# Mutating a minibinder against a CGNR zinc finger protein

The starting design is a helical, 66-residue minibinder aimed at a Deinococcus CGNR zinc finger domain-containing protein.

Target: MGFEGLTLLGGRLCLDFCNTAAYRATAQEQEFLKGGYADLLDWCIYAGTLSEPESTRLKGQAQDHPAQAQQTFRDALKRRATLYSLFHHLAQAEAIPPEFLQELNAAQQHAMSRRQLIRQPDGTFTWTWLPCTALSDVLDPIVASASELLVEGDLSRVRQCPGCGWLFYDSSRNRSRTWCDMQFCGNRAKARRHLAKIRTQTTPSANTGPGKA

Starting design: GLSEEEKESELILKIMIEYTTLMELSGDKDLDKLIKMVKKKMDKHGLSEQKFKRVAFSVKMIILEN

The binder's first helix lies along the target's helical stretch from Gln183 to Arg199. Its third helix faces target Phe184 and Arg188 and the loops around Gly5 and Gln28.

All structures and binding effects here are computed, not measured. Each variant is compared with the parent sequence, the best design so far, and mutations always refer to the binder.

## Glu8→Asn

Problem: What does a shorter, neutral residue do in the first helix?

Solution: Predicted binding is essentially unchanged, so the parent stays. Glu8 hydrogen-bonds to target Gln183, which asparagine only grazes, suggesting that this bond is dispensable.

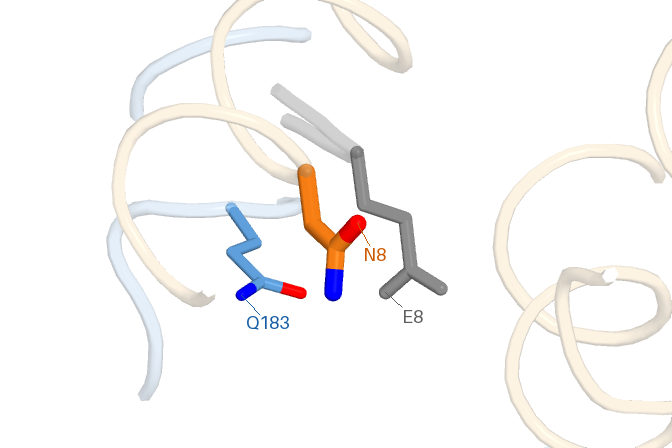
Glu8→Asn beside target Gln183, with the old side chain gray, the new one orange and target residues blue. These views use one predicted model apiece and draw its polar contacts as dashes; the text counts only contacts that most of the models share.

## Arg54→Met + Ser58→Gln

Problem: How do these third-helix replacements fare near target Phe184?

Solution: The variant is predicted to bind more tightly and becomes the parent sequence. Methionine gives up arginine's salt bridge to target Asp181 and hydrogen bond to Thr7, but nestles against Gly5, Leu6, Thr7, Trp166 and Phe184. Glutamine keeps serine's hydrogen bond to target Arg188 and also reaches Phe184. Together they plausibly cover this aromatic patch better.

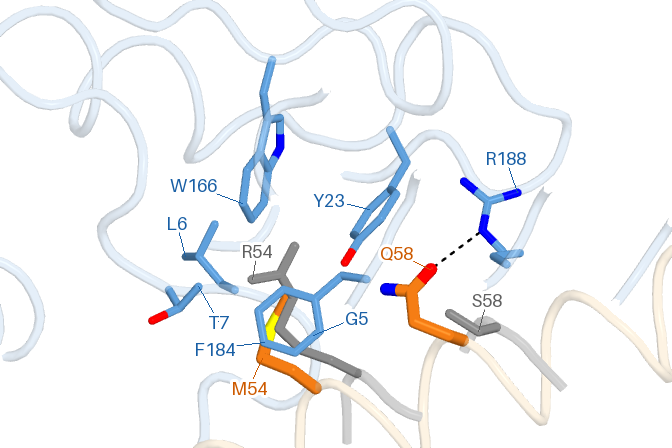
Arg54→Met + Ser58→Gln with target Gly5, Trp166, Phe184 and Arg188.

## Met54→Gln + Gln58→Ser

Problem: What if position 54 turns polar and position 58 returns to serine?

Solution: Predicted binding is greatly reduced, and the parent stands. Of methionine's target partners, Gln54 retains only Phe184, while Ser58 bonds to Arg188 but misses Phe184. Either loss could contribute.

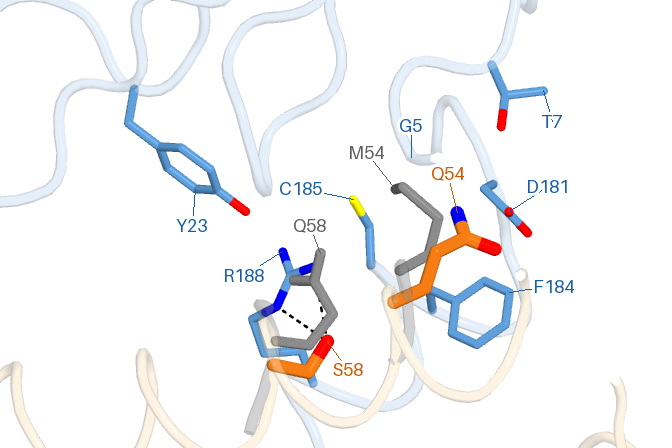
Met54→Gln + Gln58→Ser with target Gly5, Phe184 and Arg188.

## Gln58→Arg + Ile62→Leu

Problem: What follows from changing two residues facing target Arg188?

Solution: This variant is predicted to bind much more weakly and is dropped. Arg58 touches target Phe184 and Arg188 without the hydrogen bond, and like charges may repel. Leu62 trades target Arg188 for Ala191 and Arg192.

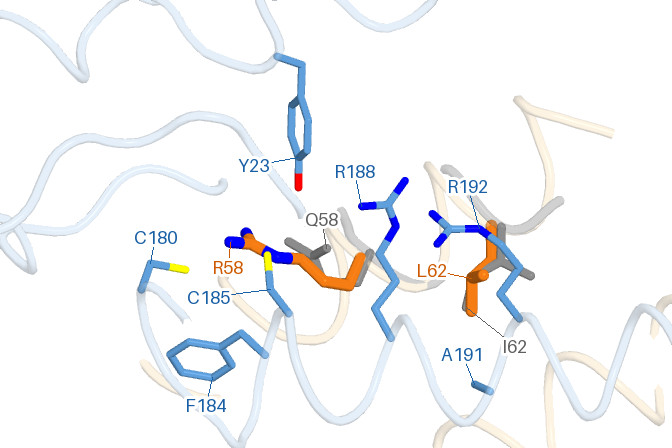
Gln58→Arg + Ile62→Leu with target Phe184, Arg188, Ala191 and Arg192.

## Ile12→His + Gln58→Val

Problem: How does a polar ring in the first helix combine with valine in the third?

Solution: Predicted binding is reduced, so neither mutation stays. Ile12 rests against target Gln183, which histidine merely brushes. Valine still meets target Phe184 and Arg188, but its hydrocarbon side chain cannot hydrogen-bond.

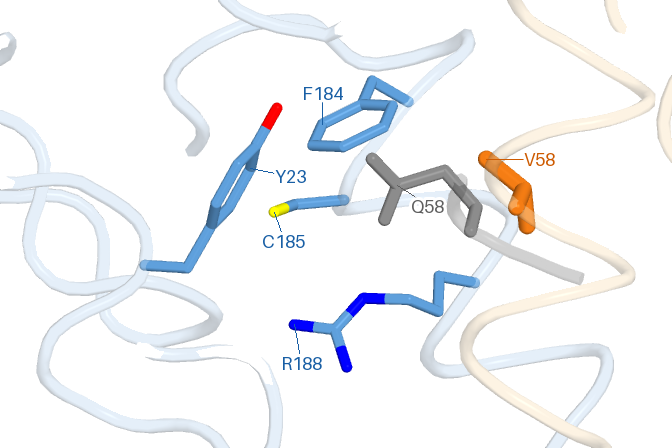
Gln58→Val with target Phe184 and Arg188.

## Lys51→Glu + Lys53→Val

Problem: What happens when two third-helix lysines are replaced?

Solution: The pair is predicted to bind far more weakly and is discarded. Glu51 lacks lysine's hydrogen bond to target Gln183, while position 53 makes little contact either way. Binder Met54 also loses target Leu6 and Thr7, so a disturbance of neighbouring contacts may be involved.

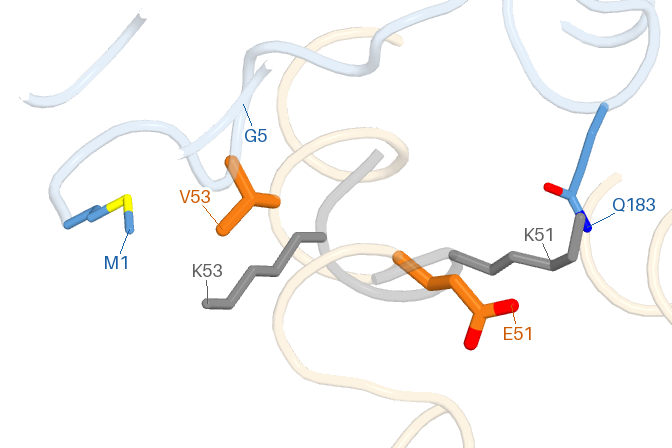
Lys51→Glu + Lys53→Val with target Gly5 and Gln183.

## Glu24→Asn

Problem: What does removing a charge late in the first helix do?

Solution: Predicted binding is about the same, and Glu24 remains. Asparagine still touches target Leu195 and replaces the salt bridge to Arg199 with a hydrogen bond, which apparently suffices.

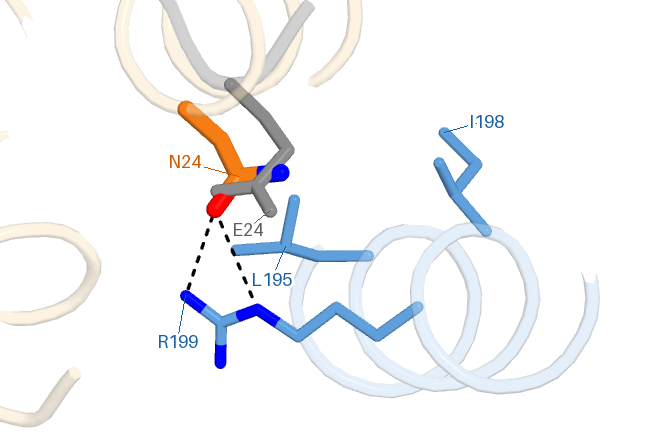
Glu24→Asn with target Leu195 and Arg199.

## Gln58→Ser

Problem: What does serine do here with binder Met54 left in place?

Solution: Predicted binding falls sharply, so glutamine stays. Serine preserves the hydrogen bond to target Arg188 but no longer reaches Phe184, and binder Glu65 loses its salt bridge to Arg188. This single mutation suggests that glutamine's length matters alongside its polar tip.

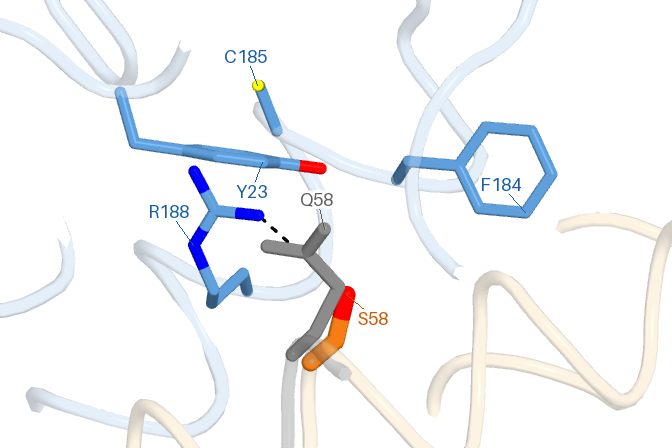
Gln58→Ser with target Phe184 and Arg188.

## Glu8→Asn + Leu64→Glu

Problem: How does Asn8 fare alongside an acid late in the third helix?

Solution: Predicted binding is improved, and both mutations enter the parent sequence. Leu64 has no lasting target contact, whereas glutamate hydrogen-bonds to target Gln28. Binder Lys60 and Glu65 also engage that loop. Asn8 again only skims target Gln183 and made no difference alone earlier, so Glu64 is the likelier contributor.

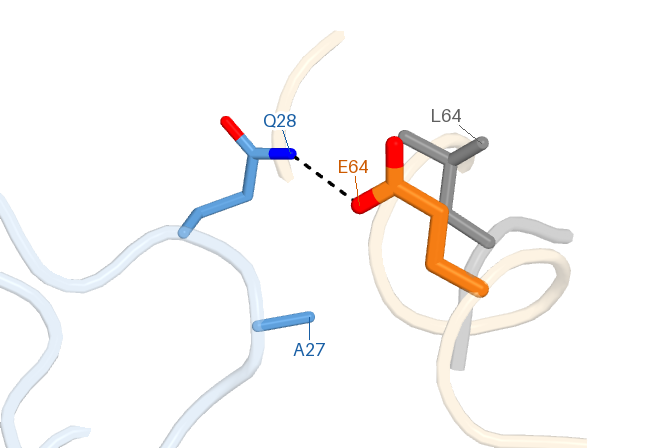
Leu64→Glu with target Ala27 and Gln28.

## Glu64→Asp + Asn66→Tyr

Problem: What do a shorter acid and a terminal aromatic ring bring?

Solution: The variant is predicted to bind more weakly and is set aside. Aspartate keeps the bond to target Gln28, though binder Lys60 loses touch with that residue. Tyrosine lies against target Arg192 and Arg199 but lacks the backbone hydrogen bond linking Asn66 to Arg199. The added contact seemingly fails to compensate.

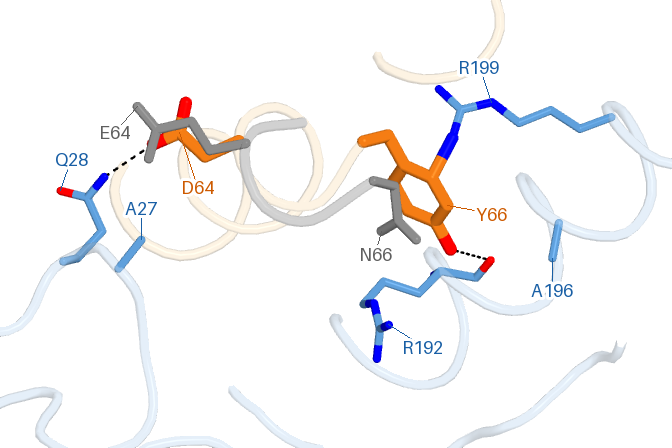
Glu64→Asp + Asn66→Tyr with target Gln28, Arg192 and Arg199.

## Met54→Gln + Gln58→Ser, with Asn8 and Glu64

Problem: How does this pair behave in the updated parent sequence?

Solution: Predicted binding is again greatly reduced, and the parent holds. Gln54 loses target Gly5, Leu6, Thr7 and Trp166, and Ser58 loses Phe184. The added loop contacts apparently cannot substitute for this patch.

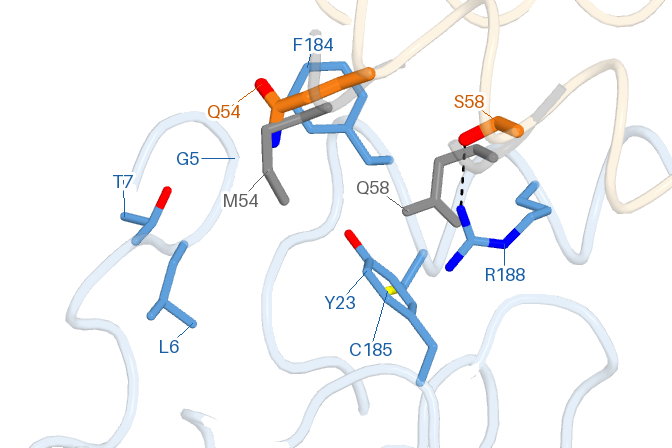
Met54→Gln + Gln58→Ser with target Gly5, Thr7, Phe184 and Arg188.

## Lys53→Gln

Problem: What is the effect of a neutral amide beside target Glu4?

Solution: This variant is predicted to bind more tightly and becomes the parent sequence. Both side chains lean against target Glu4, and binder Met54 loses Leu6. The contacts do not explain the gain.

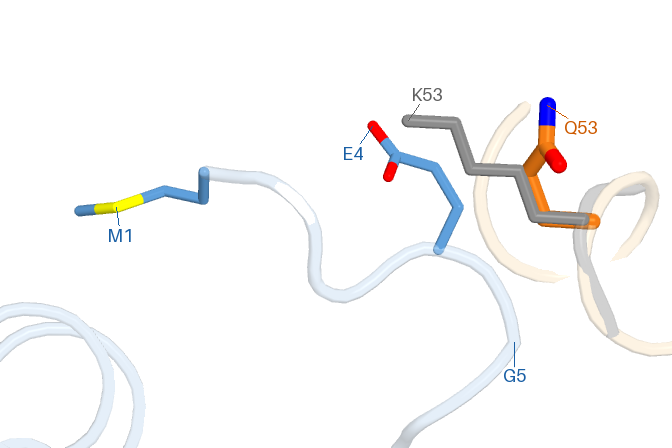
Lys53→Gln with target Glu4 and Gly5.

## Lys51→Leu + Gln53→His

Problem: How do leucine and histidine fare just before binder Met54?

Solution: Predicted binding is roughly unchanged, so the parent stays. Leucine exchanges lysine's hydrogen bond to target Gln183 for nonpolar contact with Phe184, possibly an even trade. Histidine, like glutamine, touches target Glu4.

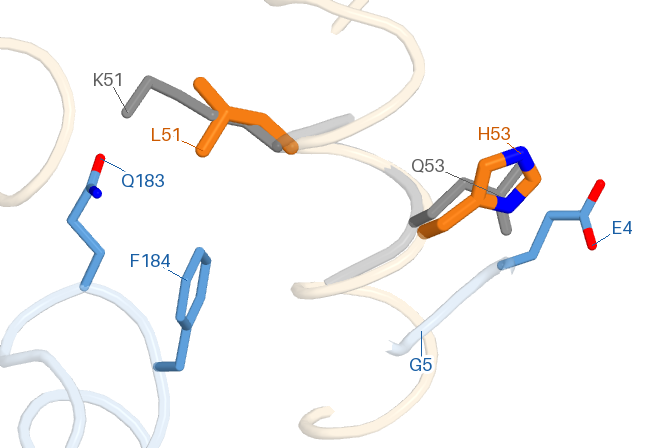
Lys51→Leu + Gln53→His with target Glu4, Gln183 and Phe184.

## Ser9→Leu + Glu64→Tyr

Problem: What do bulkier residues do at opposite ends of the interface?

Solution: Predicted binding is greatly reduced, with no reliable placement of the binder, and the variant is dropped. In the parent, Ser9 hydrogen-bonds to target Asn187 and Glu64 to Gln28. Leucine lacks serine's hydroxyl and either replacement might crowd its site, but the new contacts are unknown.

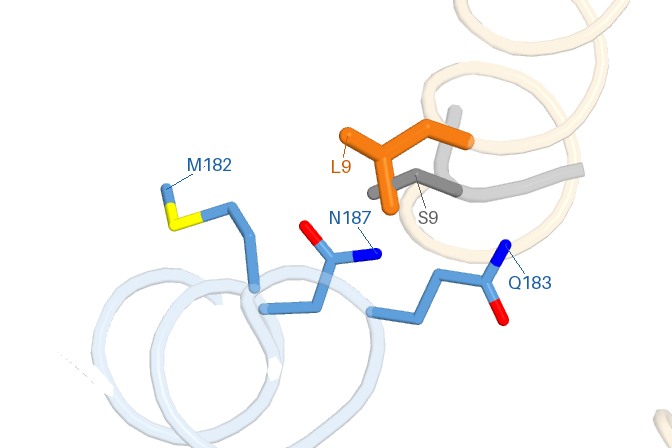
Ser9→Leu with target Gln183 and Asn187.

## Leu25→Thr + Gln53→Phe

Problem: What if position 25 becomes polar and position 53 hydrophobic?

Solution: The pair is predicted to bind much more weakly and is not kept. Threonine, like leucine, only brushes target Ile198, and phenylalanine still meets Glu4. Binder Phe57 shifts from target Phe32 to Gln30, but these modest changes leave the large drop unexplained.

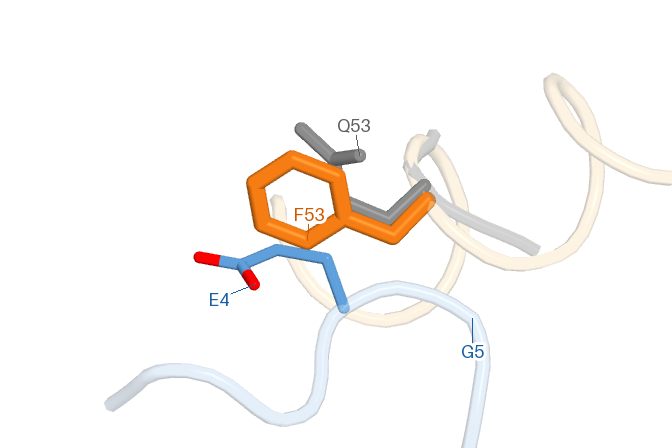
Gln53→Phe with target Glu4 and Gly5.

## Met16→His + Phe57→Asn

Problem: How does the interface respond to a polar replacement in each contacting helix?

Solution: Predicted binding drops steeply, the bound arrangement is uncertain, and the parent remains. There, Met16 touches target Asn187, while Phe57 lies among Gly5, Tyr23, Gln28 and Phe32. Asparagine would probably underfill that partly aromatic site, although His16 may also contribute.

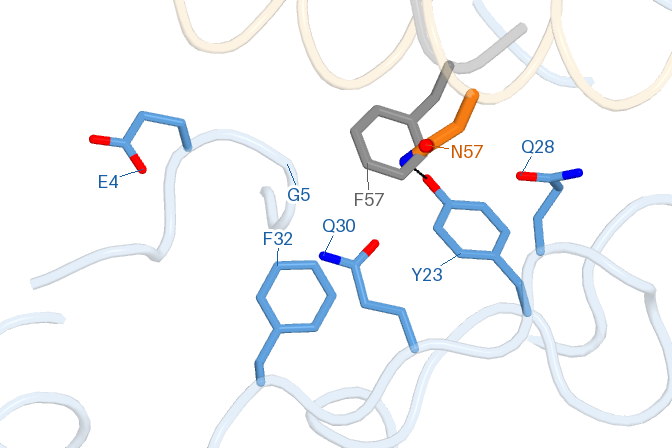
Phe57→Asn with target Gly5, Tyr23, Gln28 and Phe32.

## Asn8→Leu + Gln53→Gly

Problem: What comes of adding hydrophobic bulk at one site and removing a side chain at another?

Solution: The variant is predicted to bind far more weakly and is discarded. Leucine gains contact with target Gln183, but glycine hardly reaches Glu4. Binder Gln50 loses its bond to target Thr7, and binder Val55 loses Phe184. Glycine's flexibility may loosen the helix, though its effect is not isolated.

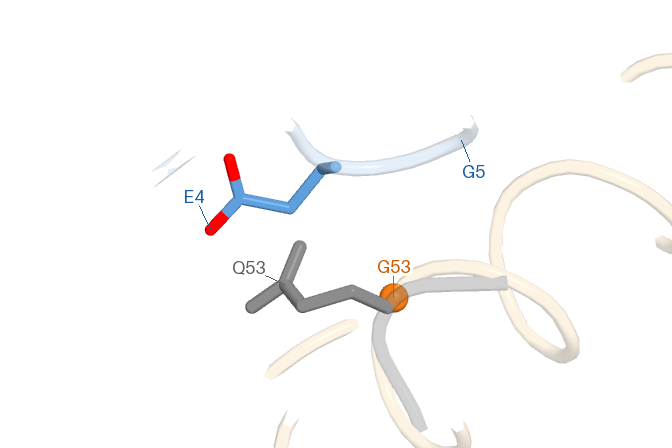
Gln53→Gly with target Glu4 and Gly5.

## Ile12→Ala + Leu25→Phe

Problem: What happens when one first-helix residue shrinks and another grows?

Solution: Predicted binding is greatly reduced, no dependable complex emerges, and the parent stands. Alanine would trim Ile12's contact with target Gln183. Phenylalanine adds bulk where Leu25 only skirts target Ile198 and Thr202. Either could be responsible.

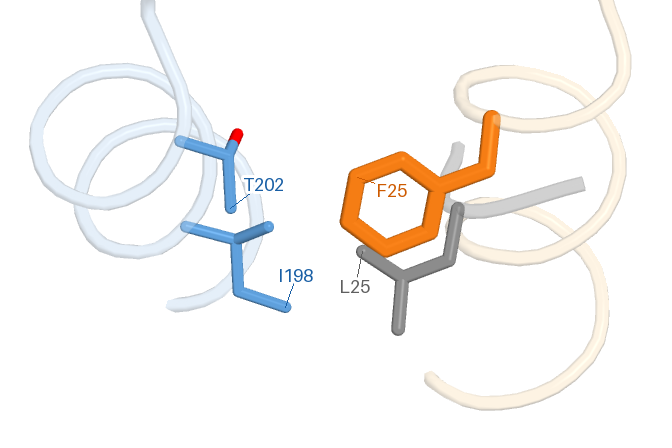
Leu25→Phe with target Ile198 and Thr202.

## What this target wants

The best design carries Glu8→Asn + Lys53→Gln + Arg54→Met + Ser58→Gln + Leu64→Glu. It is predicted to bind much more tightly than the starting design, with a confidently modelled interface.

Final design: GLSEEEKNSELILKIMIEYTTLMELSGDKDLDKLIKMVKKKMDKHGLSEQKFQMVAFQVKMIIEEN

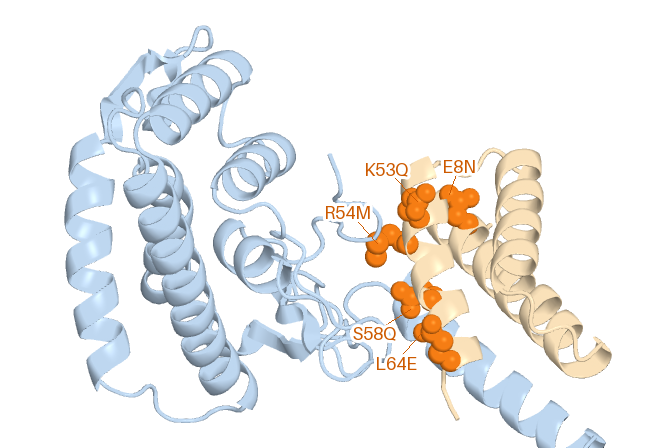
The final complex, with the target pale blue, the binder pale orange and side chains that differ from the start as orange spheres.

The predictions favor a third helix that covers target Trp166 and Phe184 with flexible, nonpolar Met54, alongside Gln58, which both reaches Phe184 and hydrogen-bonds to Arg188. They also favor neutral Gln53 beside target Glu4 and, probably, Glu64 bonding to target Gln28.

Less directly, they support keeping aromatic Phe57 against target Tyr23 and Phe32, small polar Ser9 at target Asn187, and branched Ile12 at target Gln183. Binder positions 8 and 24 tolerate asparagine in place of glutamate.

The clearest thing to avoid is shortening Gln58 to serine. Arginine or valine at 58, glutamine at 54, valine, phenylalanine or glycine at 53, and replacements for Leu25 also accompany weaker predicted binding, though only in paired mutations.